User: The target is the DUF493 domain-containing protein from Lentisphaerota.

Target sequence: MVHQPHNEQQLQFPLLWHGRLLTVAPGDDVAAAVEGIYGGMQLADGVIKRGRSSSGGKYQSWELHAQLPDRATMLALFAALEAIPGVKMLL

Starting minibinder: DDDNEQTLQLQLLRIDIQIDKFKKRFDAIKDKATKKEAKEFKHLFRIVQRILKKLEKNPDDDEEEIEKEFDIIIDLLMKIEDLAEDIMERKD

Advisor: All structures and binding outcomes here come from computation rather than measurement.

User: What happens with L to M at position 52 and D to E at position 75? Binder L52 grazes target H3, and D75 forms a salt bridge with target R52.

Advisor: The variant ranks about the same, so the starting design remains the baseline. M52 finds no lasting contact, and E75 gives up the bridge and just brushes target S55. That bridge appears dispensable.

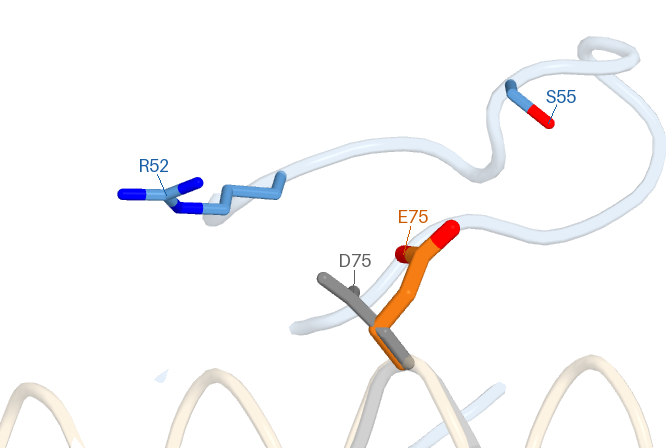
D to E at position 75 near target R52 and S55, with the old side chain gray, the new one orange and target residues blue. Each close-up shows one of several predicted models, with close polar atoms joined by dashes; the text follows the consensus of the predictions, so the two can differ.

User: Next are Q to R at position 9 and R to Y at position 14. Q9 skims target Q10 and L11. R14 lies against target F78, L90 and L91, pairs with E82 and hydrogen-bonds to the L90 backbone.

Advisor: This is a poorer predicted binder. R9 rests on target L11. Y14 keeps the hydrophobic neighbors, but loses the backbone bond and offers E82 only a neutral hydrogen bond. The missing charge is a plausible cause, though neither swap is isolated.

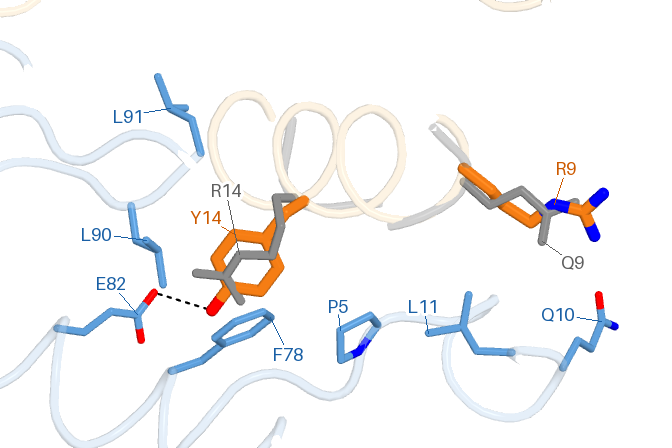
Q to R at position 9 and R to Y at position 14, with target L11, F78, E82, L90 and L91.

User: How about Q to Y at position 9, that lightly engaged site, with M to F at position 78? Binder M78 touches target L22, S54 and Y59.

Advisor: It ranks better, and both swaps enter the baseline. Binder F78 keeps those neighbors and also reaches target R52, S53, Q60 and S61, while Y9 has no consistent partner here. A broad, rigid ring covering more of the target's strands is the likelier explanation, though the swaps arrive together.

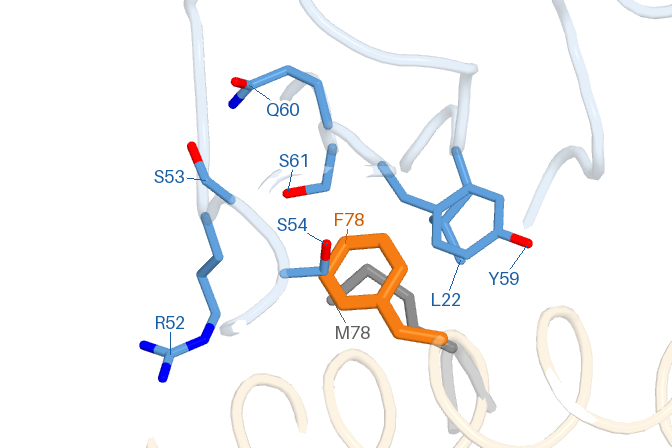
M to F at position 78, amid target L22, R52, S53, S54, Y59, Q60 and S61.

User: What of L to W at position 10 and F to I at position 78? L10 nestles among target L11, L15, W17, M74 and F78, while binder F78 spans the patch around target L22 and Y59.

Advisor: The variant ranks far worse. I78 retains only target L22 and Y59, and W10 loses target L15. Both swaps stay hydrophobic, so shape probably matters: isoleucine covers less surface, and tryptophan may be too bulky for its site.

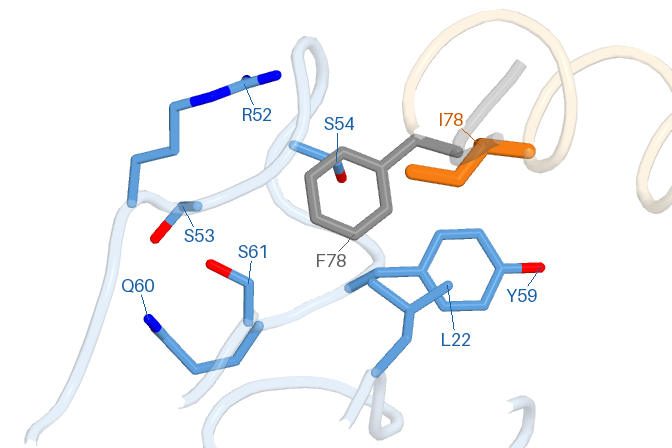
F to I at position 78, with target L22, R52, S54, Y59 and S61.

User: And L to V at position 10, in that same cluster, with F to Y at position 70? F70 leans on target R20.

Advisor: The baseline stays, as this ranks worse. Y70 still meets target R20, but V10 holds only target L11 and F78. Valine seems too short to reach L15, W17 and M74, although the added hydroxyl at position 70 could contribute.

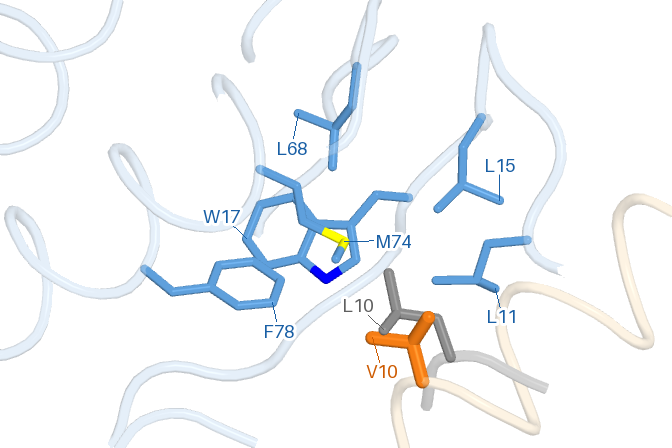
L to V at position 10, beside target L11, L15, W17, M74 and F78.

User: Consider R to V at position 14 and F to D at position 70. R14 links to target E82 and the L90 backbone, and F70 sits against target R20.

Advisor: Predicted binding is much poorer. V14 touches target F78 and L91 but cannot make arginine's polar links. D70 gains a salt bridge to target R20, while binder E67 loses its own, so little may be gained there. Both swaps of R14 accompany a decline, suggesting that its reach and charge matter.

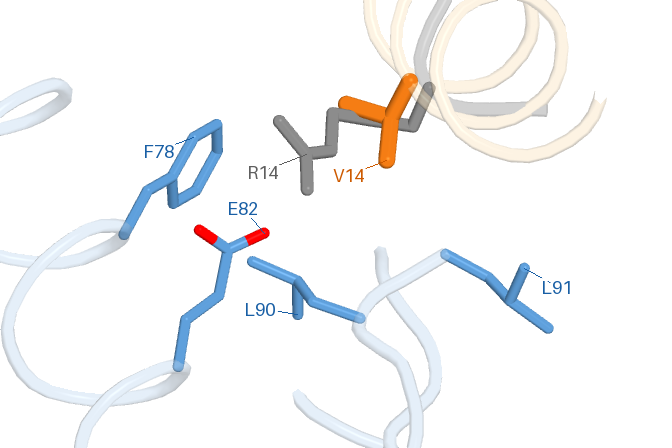
R to V at position 14, with target F78, E82, L90 and L91.

User: What about F to Y at position 22 and L to R at position 77? F22 contacts target M89, and L77 contacts target M89 and L91.

Advisor: This ranks far worse, and the binder's placement is too uncertain to read contacts from. Pushing a charge against those nonpolar side chains is a likely problem, but the tyrosine's share is unknown.

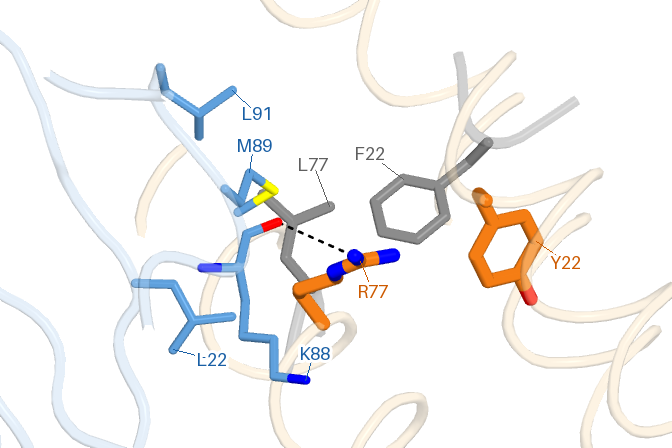
F to Y at position 22 and L to R at position 77, near target L22, K88, M89 and L91.

User: Suppose we take D to G at position 3 and D to N at position 71. D3 touches target L16, and D71 lies along target R52 in a salt bridge.

Advisor: The ranking hardly moves, and neither swap is kept. G3 loses its contact, while N71 stays against R52 without the charge pairing. Exposed salt bridges often add little because water competes for both partners, which may apply here.

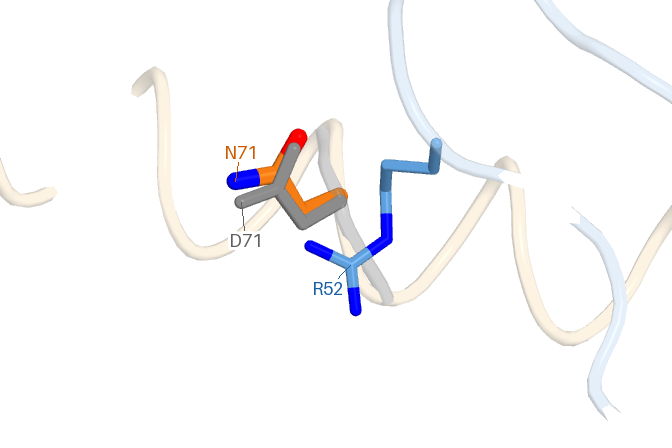
D to N at position 71, next to target R52.

User: How do L to R at position 10 and F to R at position 78 fare? L10 sits in the cluster around target W17, and binder F78 covers target L22 and Y59.

Advisor: The result is a far poorer predicted binder, with no dependable binding arrangement. Each swap puts a charge where a nonpolar side chain fitted, so the cost of shedding water probably contributes. Their effects cannot be separated.

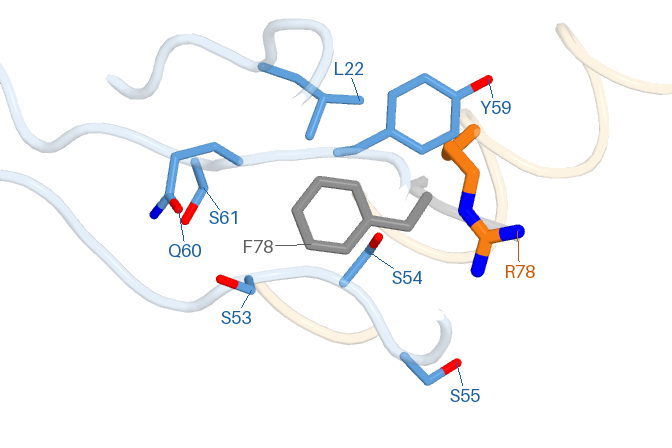
F to R at position 78, with target L22, S54, Y59 and S61.

User: Now take L to F at position 10 and D to A at position 71. The old residues meet the target's W17 cluster and R52, respectively.

Advisor: It ranks level with the baseline, which stays. F10 preserves all of leucine's neighbors, including target L15, and adds target E8. A71 still touches R52 without a bridge. Phenylalanine apparently fits where valine falls short, and the charge at position 71 again looks optional.

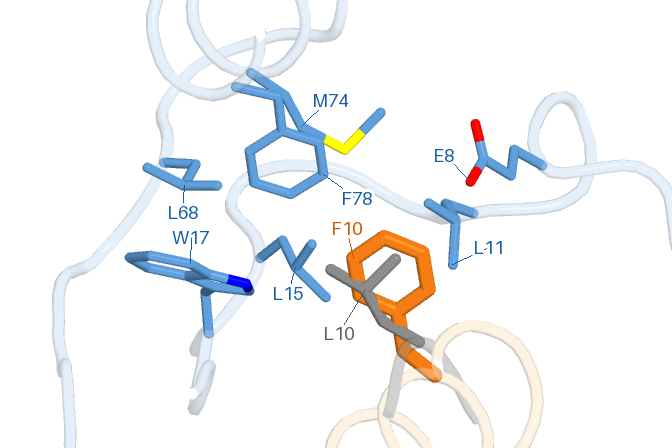
L to F at position 10, among target E8, L11, L15, W17, M74 and F78.

User: What follows from L to I at position 13 and Q to H at position 18? L13 has no regular partner. Q18 touches target M89 and L91 and hydrogen-bonds to the L90 backbone.

Advisor: This variant ranks worse. H18 keeps glutamine's contacts, I13 picks up target P5, H6 and E8, and binder L10 slips off target L15. These changes do not clearly explain the decline.

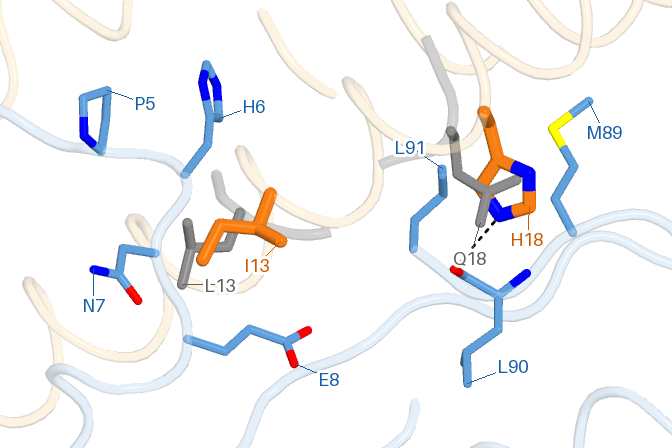
L to I at position 13 and Q to H at position 18, with target P5, H6, E8, M89, L90 and L91.

User: And F to M at position 70 with D to E at position 75? F70 rests on target R20, and D75 pairs with target R52.

Advisor: There is no appreciable change in rank, so neither is adopted. M70 only grazes R20, and E75 trades its bridge for hydrogen bonds to the side chain and backbone of target S55. Both positions seem to have some latitude.

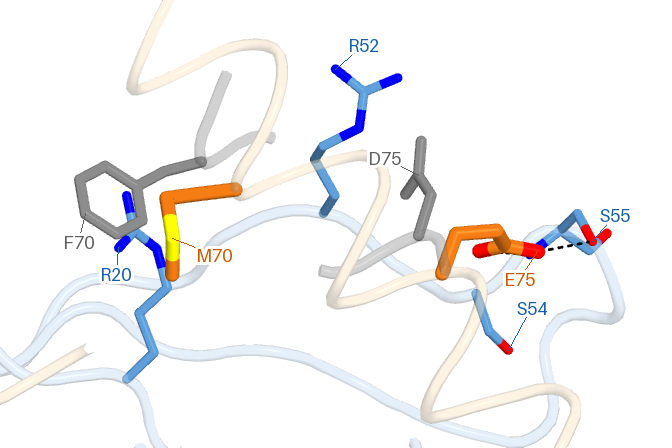
F to M at position 70 and D to E at position 75, near target R20, R52 and S55.

User: What about I to V at position 74 and E to L at position 81? I74 touches target R20 and R52, and E81 lies against target Y59 and K88.

Advisor: This is a better predicted binder and becomes the baseline. V74 now meets target L22. L81 keeps Y59 and K88, adds target M89 and gains a backbone hydrogen bond with Y59. Binder E85 loses its links to target K58 and Y59, but closer hydrophobic packing may outweigh that. Neither swap can claim the gain alone.

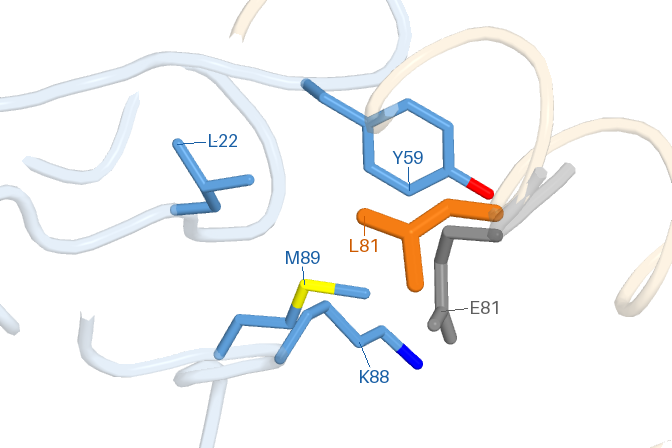
E to L at position 81, with target L22, Y59, K88 and M89.

User: Then there are F to D at position 78 and L to F at position 81. Binder F78 spreads over the target's L22 patch, and L81 contacts target Y59, K88 and M89.

Advisor: The ranking falls sharply. D78 touches only target S54, while F81 loses target M89 and the backbone bond. A small acid probably leaves the patch uncovered, so this says little about whether position 81 could accept a ring.

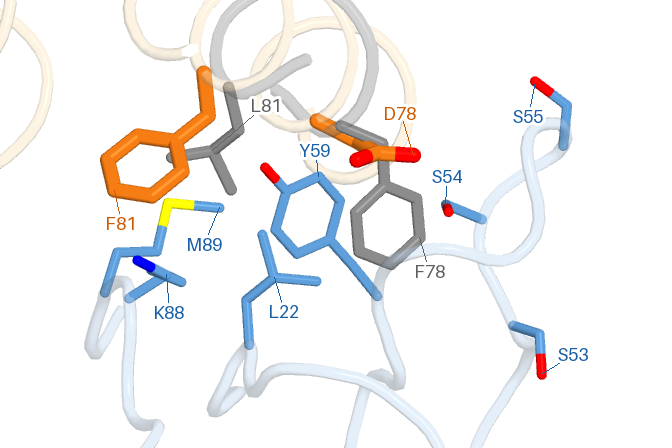
F to D at position 78 and L to F at position 81, with target L22, S54, Y59, K88 and M89.

User: How about Q to L at position 6 and L to W at position 10? Q6 touches target Q12 and L15 and hydrogen-bonds to the Q12 backbone. L10 occupies the W17 cluster.

Advisor: It ranks worse. L6 cannot make that bond and merely brushes target L11, and W10 again misses target L15. Binder T7 and Q11 also lose their bonds to the backbones of target L16 and H18, suggesting that the first helix sits less snugly along this strand.

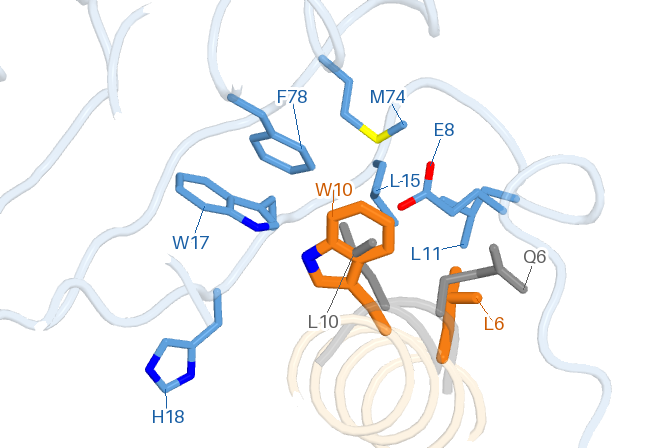
Q to L at position 6 and L to W at position 10, near target L11, L15, W17, H18 and F78.

User: What happens with F to H at position 70 and L to M at position 81? F70 contacts target R20, and L81 sits by target Y59, K88 and M89.

Advisor: The two designs rank about equally, so the baseline stands. H70 stays against R20. M81 keeps leucine's neighbors and reaches target L22 but lacks the backbone bond. A flexible nonpolar side chain seems a fair substitute.

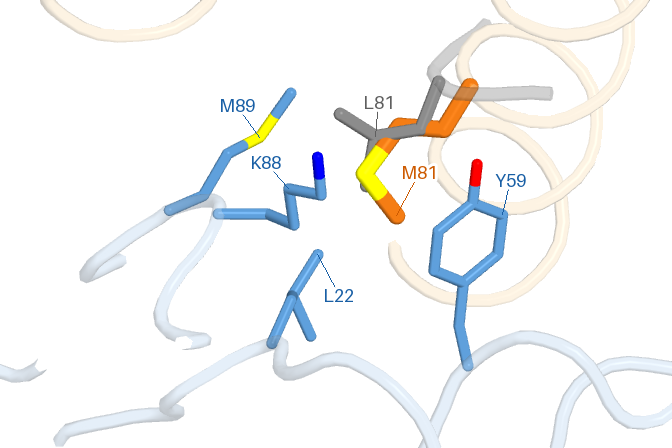
L to M at position 81, with target L22, Y59, K88 and M89.

User: Which design is best overall?

Advisor: It carries Q to Y at position 9, I to V at position 74, M to F at position 78 and E to L at position 81. It ranks better than the start and has a confidently predicted interface, in which Y9 touches target Q9 and L11.

Final sequence: DDDNEQTLYLQLLRIDIQIDKFKKRFDAIKDKATKKEAKEFKHLFRIVQRILKKLEKNPDDDEEEIEKEFDIIVDLLFKILDLAEDIMERKD

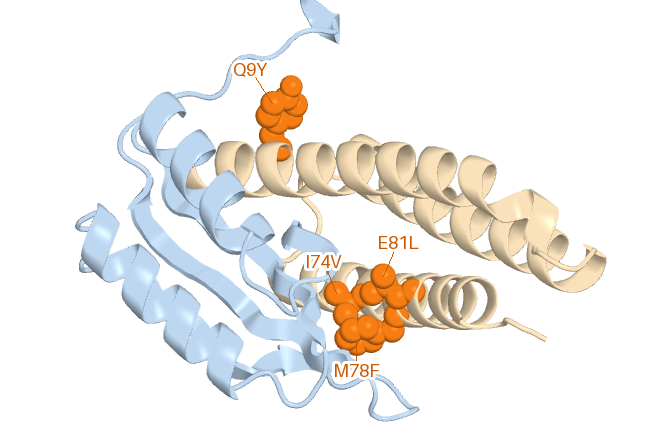
The final complex, with the target pale blue, the binder pale orange and side chains that differ from the start as orange spheres.

User: What does this target want from a binder?

Advisor: The predictions favor hydrophobic anchors on two helices, though paired swaps make each position's role an inference. On the first helix, position 10 suits leucine or phenylalanine in the cluster around target W17. Position 14 favors arginine, which reaches both target E82 and the L90 backbone. Binder Q6, T7, Q11 and Q18 supply hydrogen bonds to the target's backbone.

On the third helix, the predictions favor phenylalanine at position 78 and leucine or methionine at position 81, with V74 and L77 completing a nonpolar face against target L22, Y59, M89 and L91. Position 70 tolerates methionine or histidine, and the individual salt bridges from positions 71 and 75 look optional.

The changes to avoid are charges at positions 10, 77 and 78, valine or tryptophan at position 10, a small side chain at position 78, and losing the polar links of Q6 or R14.